# Mutating a nanobody against MoaD

Target, the bacterial molybdenum cofactor biosynthesis protein MoaD: MSVIVRIPTALRKITADQDRVPADGASLSQCIASLETSYPGLKERLCDEAGEIRRFVNVYVNGEDVRFLQGLATPLNDGDEVSIVPAVAGGRTAWP

Starting nanobody (VHH): QVQLQESGGGLVQPGGSLRLSCAASGRTSSSDVTSWFRQAPGKEREFVAVALLSVDLIFYADSVQGRFTVSRDDAKNTVYLQMNSLKPEDTAVYYCAIDPDSSPSLEFPYWGQGTQVTVSS

The two are predicted to dock like this:
């Protein structure tokens, strides 16, 4: 599967200032592995040591948060758009 | 467990710079997630930056991107917020917060008391 990945500003130094890059994979986990092959260092920033998406990183597939899909196992189709977005802006808005 | 103290605030003219410090005491880890927030009077607390500095992953709010920089001095257990090209709208109390490495979800249980930044002619 061939997809387009939208890269947040924080990661663009790794993608040579590209805000969109192509990637391949039948699943989100394979897509991340494809990104790591093309741009070494991306996976360690997106995923923790256990291989899970970091707490302050959100990933959307065609505008849907993968936490409400199948997470890293979320299937991908040709032409899908994967977006990597910081979670803090959408997380806590009130002081505890 | 962890106590945080911000410092480095003050009065500065527009276009000026300040460096805020967040000194941590107690148990900390290089895998802690550190964040900066700010709150202007009568407004909701606003996200400024969040960092996992062990892998050089730092997100900034759009309003400060390119002007503010987060860094750390491991020897002093201190995180910094370098604020350049300051504008009047940056006037606020600035807080640092930590979400410890062991936390299962992104929460900030530890906060400092805040430091006032005032940008005015």
């Amino acid at each position: 599967m061939s997809v387009i990945v939208r890269i947040p500003t924080a990661l663009r130094k790794i993608t040579a200032d590209q805000d969109r890059v192509p990637a391949d994979g039948a699943s989100l986990s394979q897509c991340i592995a494809s990104l790591e092959t093309s741009y070494p260092g991306l996976k360690e920033r997106l995923c923790d040591e256990a291989g899970e998406i970091r707490r302050f990183v959100n990933v959307y597939v065609n505008g849907e948060d993968v936490r409400f899909l199948q997470g890293l196992a979320t299937p991908l189709n040709d032409g899908d758009e994967v977006s990597i977005v910081p979670a803090v802006a959408g997380g806590r808005t009130a002081w505890p | 467990q962890v106590q945080l103290q911000e410092s480095g605030g003050g009065l500065v003219q527009p276009g000026g710079s300040l460096r805020l410090s967040c000194a941590a005491s107690g148990r900390t880890s290089s895998s802690d997630v550190t964040s900066w927030f700010r709150q202007a009077p009568g407004k909701e607390r606003e996200f400024v930056a969040v960092a996992l500095l062990s892998v050089d992953l730092i997100f900034y709010a759009d309003s400060v991107q390119g002007r503010f920089t987060v860094s750390r001095d491991d020897a002093k257990n201190t995180v910094y917020l370098q604020m350049n090209s300051l504008k009047p709208e940056d006037t606020a109390v600035y807080y640092c917060a930590i979400d410890p490495d062991s936390s299962p979800s992104l929460e900030f249980p530890y906060w400092g008391q805040g430091t006032q930044v005032t940008v005015s002619s």

The site centred on the target's Arg55–Phe56 loop, with nearby helices and the C-terminal tail around Val88 and Trp95. The nanobody met the loop with its CDRs and the tail largely with its framework. Numbering is sequential along each chain, not by an antibody scheme.

All structures, and every gain, loss or tie reported here, were computed rather than measured. Each candidate carried mutations in the nanobody and was compared with the baseline, the best design up to that point.

## p.Asp56Leu and p.Asp99Tyr

With p.Asp56Leu and p.Asp99Tyr, the candidate came out behind in the prediction. In CDR3, Tyr99 replaced a salt bridge to target Arg55 with a backbone hydrogen bond. CDR2 position 56 only grazed target Arg45 either way. Neither mutation could be blamed alone, and the starting design remained the baseline.

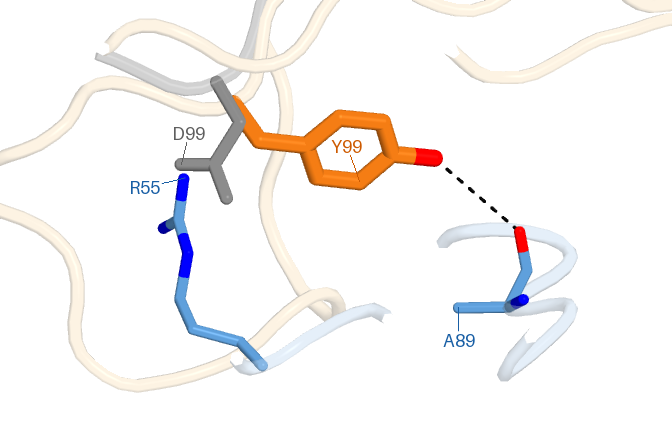
p.Asp99Tyr near target Arg55 and Ala89, with the old side chain gray, the new one orange and target residues blue. The close-ups each come from a single predicted structure, whose polar contacts are dashed; the description keeps to bonds found in a majority of the models.

## p.Asp99Ser and p.Leu106Arg

Combining p.Asp99Ser and p.Leu106Arg put the candidate ahead in the prediction, making it the baseline. Ser99 gave up the salt bridge but hydrogen-bonded to target Arg55 through backbone and side chain, and packed against Phe56.

Arg106, also in CDR3, kept leucine's packing on target Arg55 and Phe56, reached Ala87, and hydrogen-bonded to Asn58 and the Arg55 backbone. This polar network plausibly outweighed the like charge of nearby target Arg67, though the credit belonged to the pair.

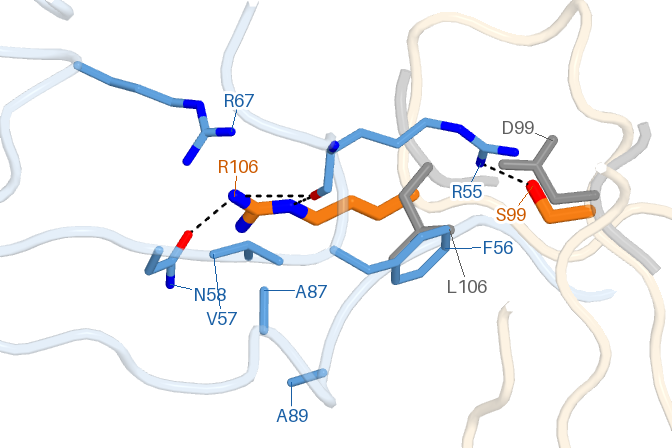
p.Leu106Arg and p.Asp99Ser with target Arg55, Phe56, Asn58, Arg67 and Ala87.

## p.Val55Gln

The CDR2 mutation p.Val55Gln fell behind in the prediction and was dropped. Glutamine kept the backbone hydrogen bond to target Arg45 but packed against Arg54 instead of Arg45. A compact nonpolar side chain may have suited the aliphatic stem of Arg45 better.

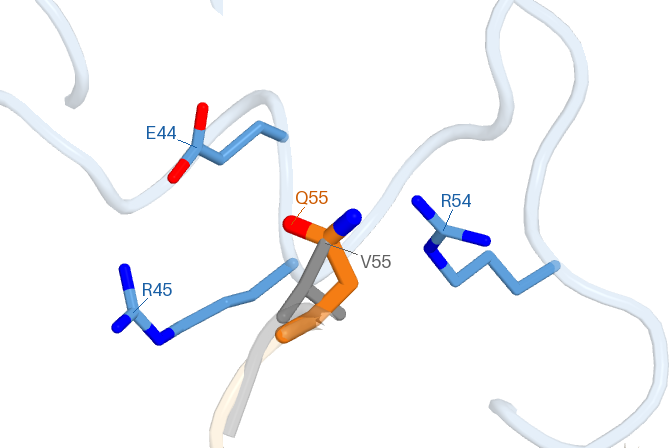
p.Val55Gln beside target Glu44, Arg45 and Arg54.

## p.Asp101Glu and p.Ser103Gln

Together, p.Asp101Glu and p.Ser103Gln came out ahead in the prediction and joined the baseline. Glu101 brushed target Arg55 as aspartate had, and Gln103 kept serine's backbone hydrogen bond to it. Binder Leu57 lost its packing on target Leu11. These contacts did not explain the gain.

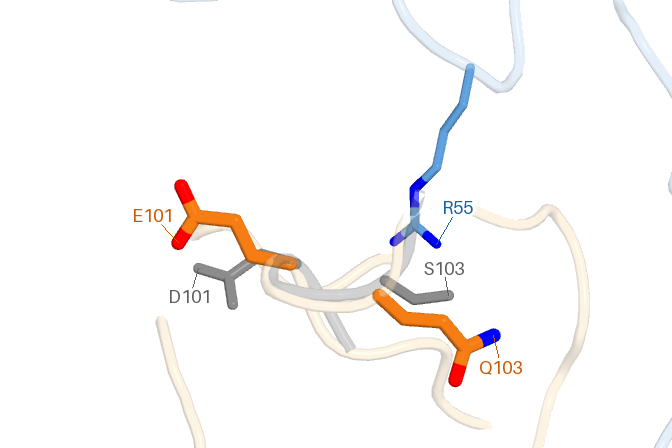
p.Ser103Gln and p.Asp101Glu beside target Arg55.

## p.Gln103Asp and p.Phe108Tyr

The prediction placed p.Gln103Asp with p.Phe108Tyr behind the baseline, so neither was kept. Asp103 retained the backbone hydrogen bond to target Arg55 without adding a salt bridge. Tyr108 stayed against target Phe56 but lost Thr93. CDR2 gained some packing, leaving the cause unclear.

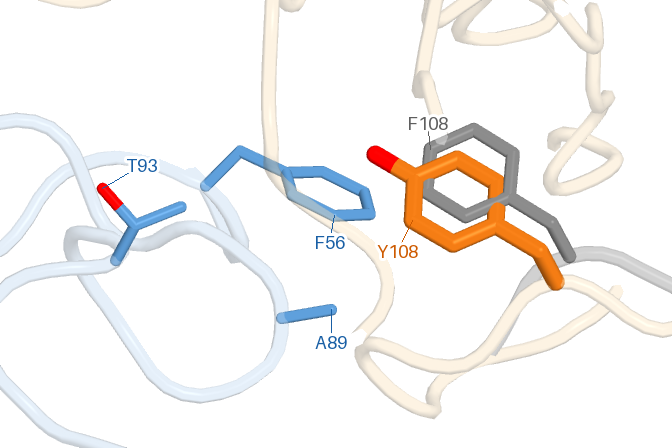
p.Phe108Tyr with target Phe56, Ala89 and Thr93.

## p.Ser99Gly and p.Arg106Pro

The candidate carrying p.Ser99Gly and p.Arg106Pro came out far behind in the prediction. Gly99 made no stable contact, and Pro106 merely grazed target Ala94. The pose shifted, and binder Pro100 and Gln103 lost their backbone hydrogen bonds to target Arg55. Removing both polar side chains probably unseated CDR3.

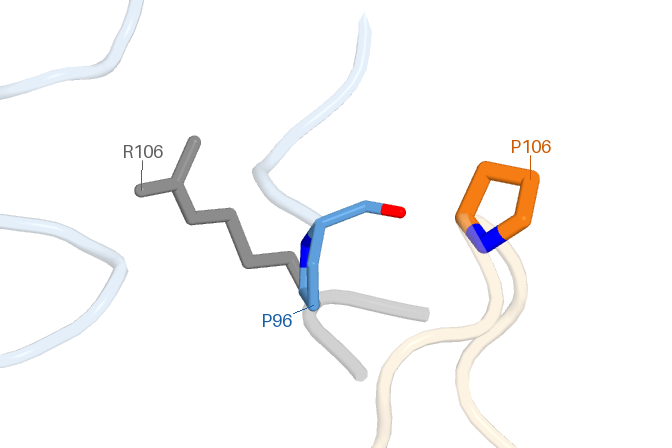
p.Arg106Pro with target Pro96, the old binder overlaid on the new pose.

## p.Val33Ile and p.Pro100Asn

Pairing p.Val33Ile with p.Pro100Asn also left the candidate far behind in the prediction. Ile33, in CDR1, still packed on target Phe56, and Asn100 kept the backbone hydrogen bond to Arg55. However, binder Ser99 lost its own backbone bond to Arg55 and its Phe56 packing, even as Glu101 gained a salt bridge to target Arg54. Proline's rigidity may have helped position Ser99.

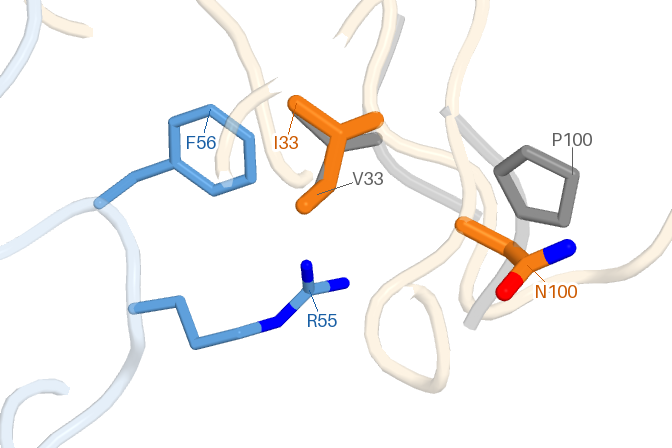
p.Val33Ile and p.Pro100Asn with target Arg55 and Phe56.

## p.Val33Ile and p.Ser99Asp

With p.Val33Ile and p.Ser99Asp, the design landed far behind in the prediction. Ile33 stayed on target Phe56, while Asp99 traded serine's contacts for the original salt bridge to Arg55. The pose moved, binder Arg106 lost target Phe56 and Asn58, and framework Arg45 left target Trp95. The salt bridge appeared to be a poor substitute for that network, and the baseline stood.

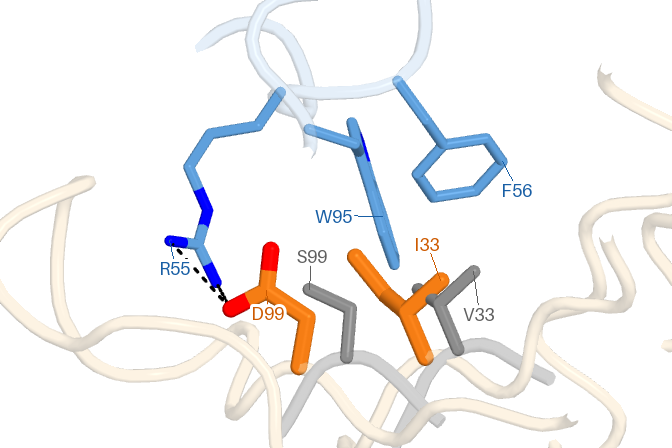
p.Ser99Asp and p.Val33Ile with target Arg55, Phe56 and Trp95.

## p.Val50Trp

On its own, p.Val50Trp came out ahead in the prediction and entered the baseline. At this CDR2 position, valine had touched only target Phe56. Tryptophan also packed on Pro86 and hydrogen-bonded to the Ala87 backbone, so its indole seemed to supply both a broad surface and a well-placed donor.

Framework Phe37 gained target Ala89 and Gly90, and Phe47 gained Ala89, although binder Phe59 lost target Ala10.

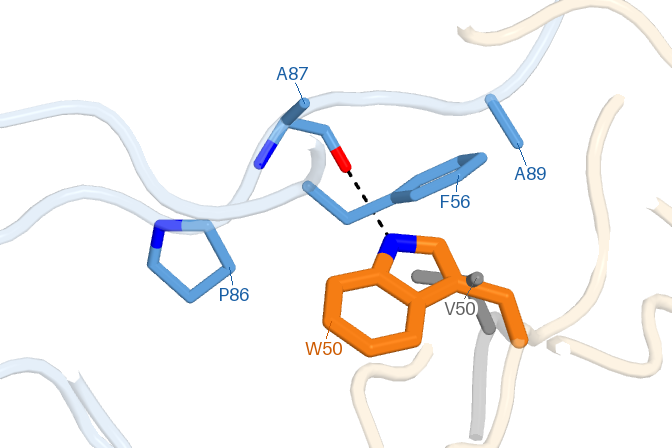
p.Val50Trp with target Phe56, Pro86, Ala87 and Ala89.

## p.Gln103Ser and p.Glu107Arg

The pair p.Gln103Ser and p.Glu107Arg came out level in the prediction and was not adopted. Ser103 kept the backbone hydrogen bond to target Arg55, an interaction needing no particular side chain. CDR3 position 107 switched its packing from target Arg92 to Thr93.

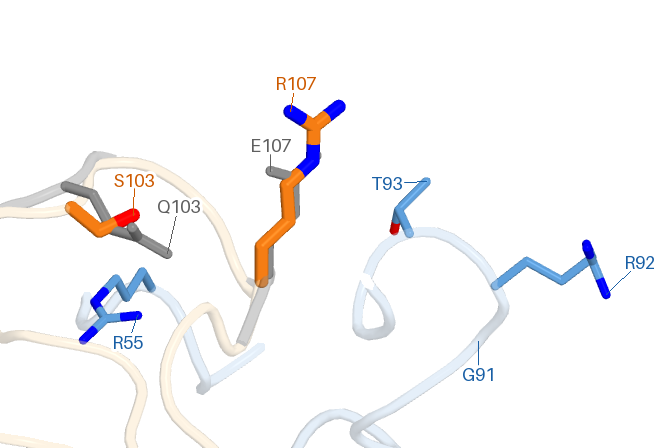
p.Glu107Arg and p.Gln103Ser with target Arg55, Arg92 and Thr93.

## p.Glu107Leu

The prediction showed p.Glu107Leu about even with the baseline, which stayed in place. Leucine lost glutamate's packing on target Arg92 and found no lasting partner, suggesting that this contact contributed little.

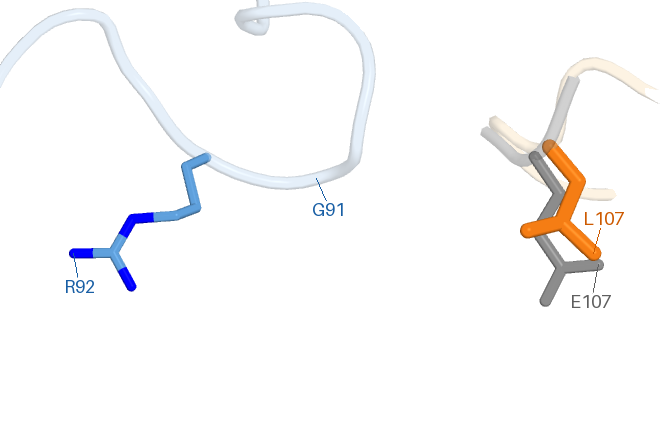
p.Glu107Leu near target Gly91 and Arg92.

## p.Pro104Gly and p.Glu107Arg

Introducing p.Pro104Gly with p.Glu107Arg sent the candidate far behind in the prediction. Pro104 had only brushed target Arg55, and Glu107 had rested on Arg92. The mutant could not be placed reliably on the target, so there were no contacts to interpret.

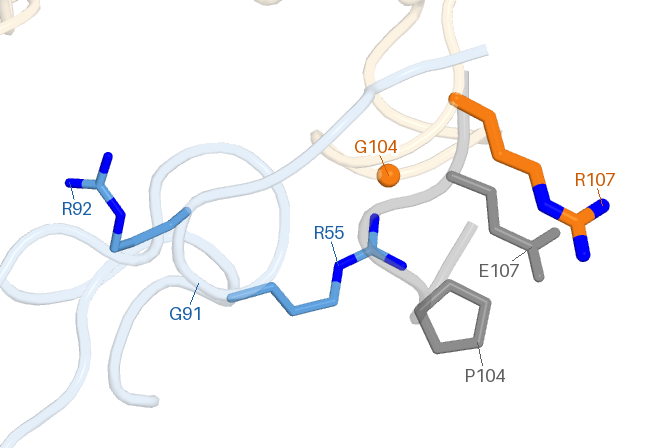
p.Glu107Arg and p.Pro104Gly with target Arg55, Gly91 and Arg92.

## p.Glu107Arg

Alone, p.Glu107Arg finished level in the prediction and was not retained. Arginine lost the packing on target Arg92 and formed no persistent contact. Charge reversal by itself therefore did not account for the preceding result.

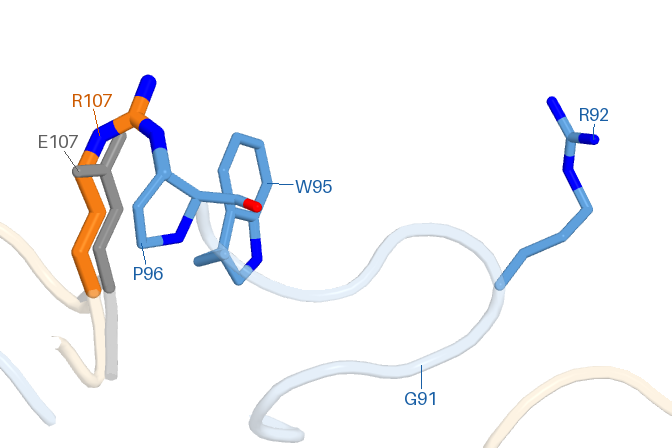
p.Glu107Arg with target Gly91, Arg92, Trp95 and Pro96.

## p.Val33Ile and p.Pro104Gly

A candidate with p.Val33Ile and p.Pro104Gly roughly tied the baseline in the prediction and did not replace it. Ile33 packed on target Phe56 like valine, and Gly104 grazed Arg55 like proline.

Glycine thus seemed tolerable here but not alongside Arg107. The earlier losses with Ile33 may have come from its partner mutations, although those candidates also lacked Trp50.

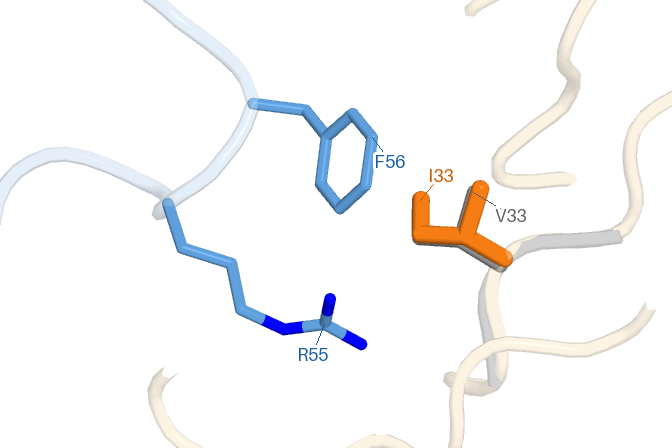
p.Val33Ile with target Arg55 and Phe56.

## p.Arg106Phe

The single mutation p.Arg106Phe came out far behind in the prediction. Phenylalanine packed on target Arg55, Phe56, Ala87 and Ala89 but could not hydrogen-bond to Asn58 or the Arg55 backbone. Binder Ser99 and Phe108 also lost target Phe56, while CDR2 gained contact with it. Arginine's hydrogen bonds appeared to matter more than extra packing or relief from the charge of target Arg67.

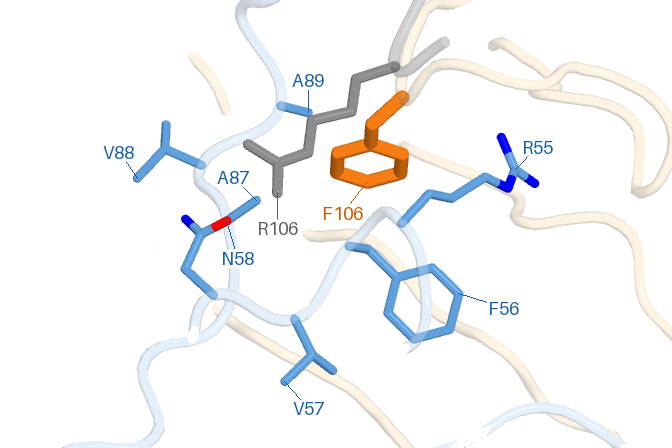
p.Arg106Phe with target Arg55, Phe56, Asn58, Ala87 and Ala89.

## p.Ser31Thr and p.Ser105Asn

With p.Ser31Thr and p.Ser105Asn, the prediction was essentially unchanged, and so was the baseline. CDR1 position 31 had no stable target contact with either side chain. Asn105, in CDR3, preserved serine's backbone hydrogen bond to target Arg55.

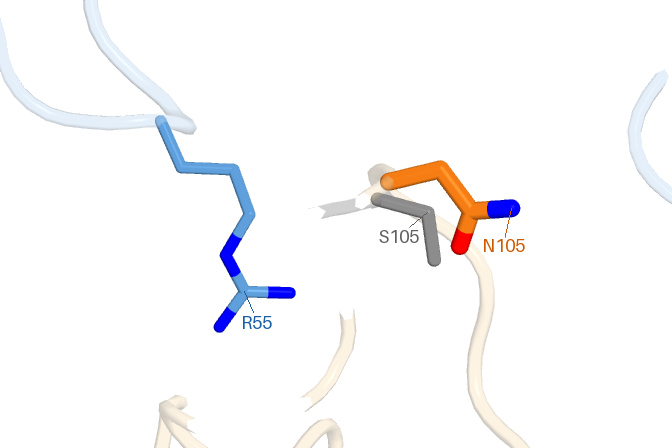
p.Ser105Asn beside target Arg55.

## p.Ser99Val and p.Arg106Pro

The combination of p.Ser99Val and p.Arg106Pro ended far behind in the prediction. No trustworthy pose emerged. Neither new side chain could donate hydrogen bonds as Ser99 and Arg106 had to target Arg55 and Asn58, and proline may also have distorted CDR3.

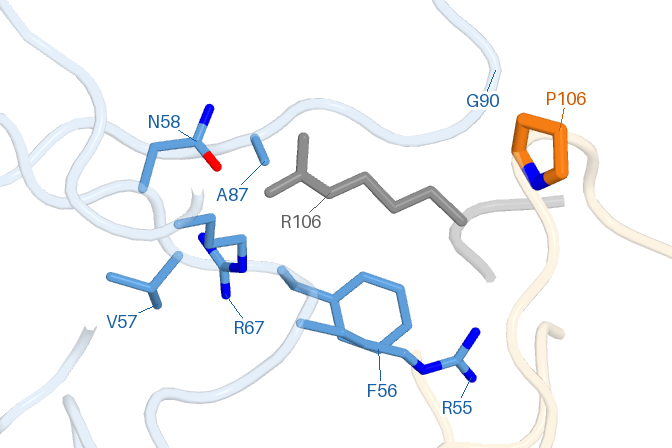
p.Arg106Pro with target Arg55, Phe56, Asn58, Arg67 and Ala87.

## p.Val55Pro

In the prediction, p.Val55Pro came out level, and valine was retained. Proline kept the packing on target Glu44 and Arg45. It lost the backbone hydrogen bond to Arg45, but neighbouring binder Asp56 formed one instead. Unlike glutamine, proline was compact and nonpolar, which may explain why it was tolerated.

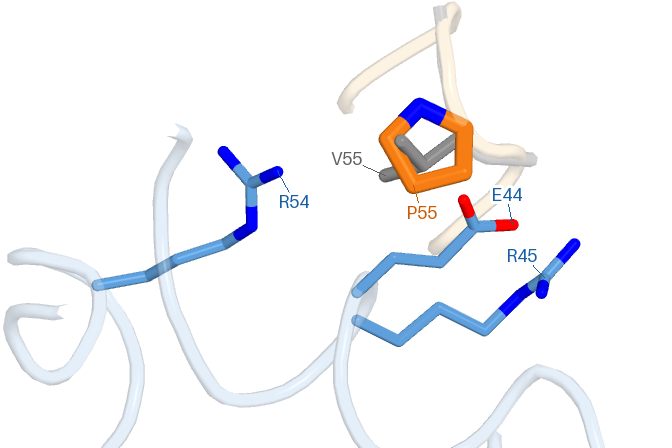
p.Val55Pro beside target Glu44, Arg45 and Arg54.

## p.Leu57Phe and p.Phe108Trp

Together, p.Leu57Phe and p.Phe108Trp came out neither ahead nor behind in the prediction and were set aside. In CDR2, Phe57 kept target Leu11 and Arg45 and added Ala10, Val57 and Pro86. Trp108 held target Phe56 but lost Ala89, and binder Phe37 lost target Gly90. The gains and losses may have cancelled.

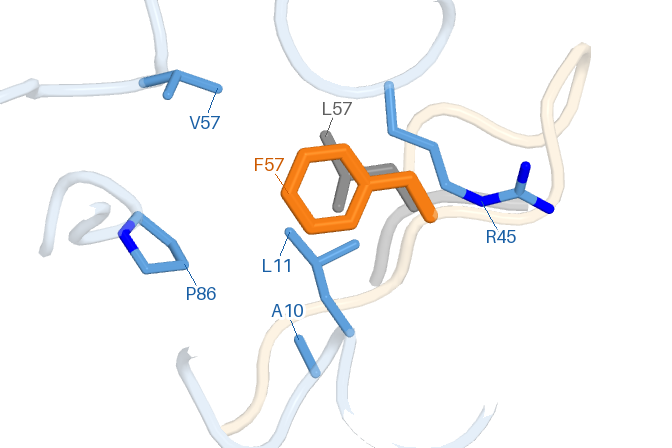
p.Leu57Phe with target Ala10, Leu11, Arg45, Val57 and Pro86.

## The resulting design

The best design carried p.Val50Trp, p.Asp99Ser, p.Asp101Glu, p.Ser103Gln and p.Leu106Arg. It came out far ahead of the start in the prediction, with a confidently modelled interface.

Final sequence: QVQLQESGGGLVQPGGSLRLSCAASGRTSSSDVTSWFRQAPGKEREFVAWALLSVDLIFYADSVQGRFTVSRDDAKNTVYLQMNSLKPEDTAVYYCAISPESQPSREFPYWGQGTQVTVSS

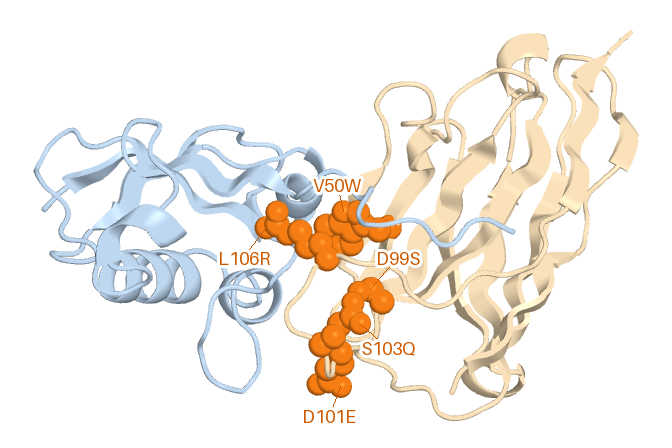
The whole final complex, with the target pale blue, the binder pale orange and side chains that differ from the start as orange spheres.

## What MoaD wanted from a binder

The predictions favored a CDR3 that surrounded target Arg55 with hydrogen bonds, using the backbone at binder positions 99, 100, 103 and 105. They favored small, polar serine at 99, though it was never varied alone. At 106 they favored arginine, which combined packing with hydrogen bonds to target Asn58 and the Arg55 backbone.

Target Phe56 was covered by binder Val33, Trp50 and Phe108, with tryptophan at 50 favored for also reaching target Pro86 and the Ala87 backbone. Compact nonpolar residues at binder 55 suited target Arg45. Framework aromatics Phe37, Phe47 and Trp111 lay along the target's tail, though they were never varied. Binder positions 31, 105 and 107 tolerated substitution.

The predictions argued against Phe106, Gln55 and the pairing of Gly104 with Arg107. Combinations that replaced Ser99 or Pro100, or put proline at 106, also fell far behind. Overall, they favored preserving the hydrogen-bond network around target Arg55 over trading it for a salt bridge or more hydrophobic bulk.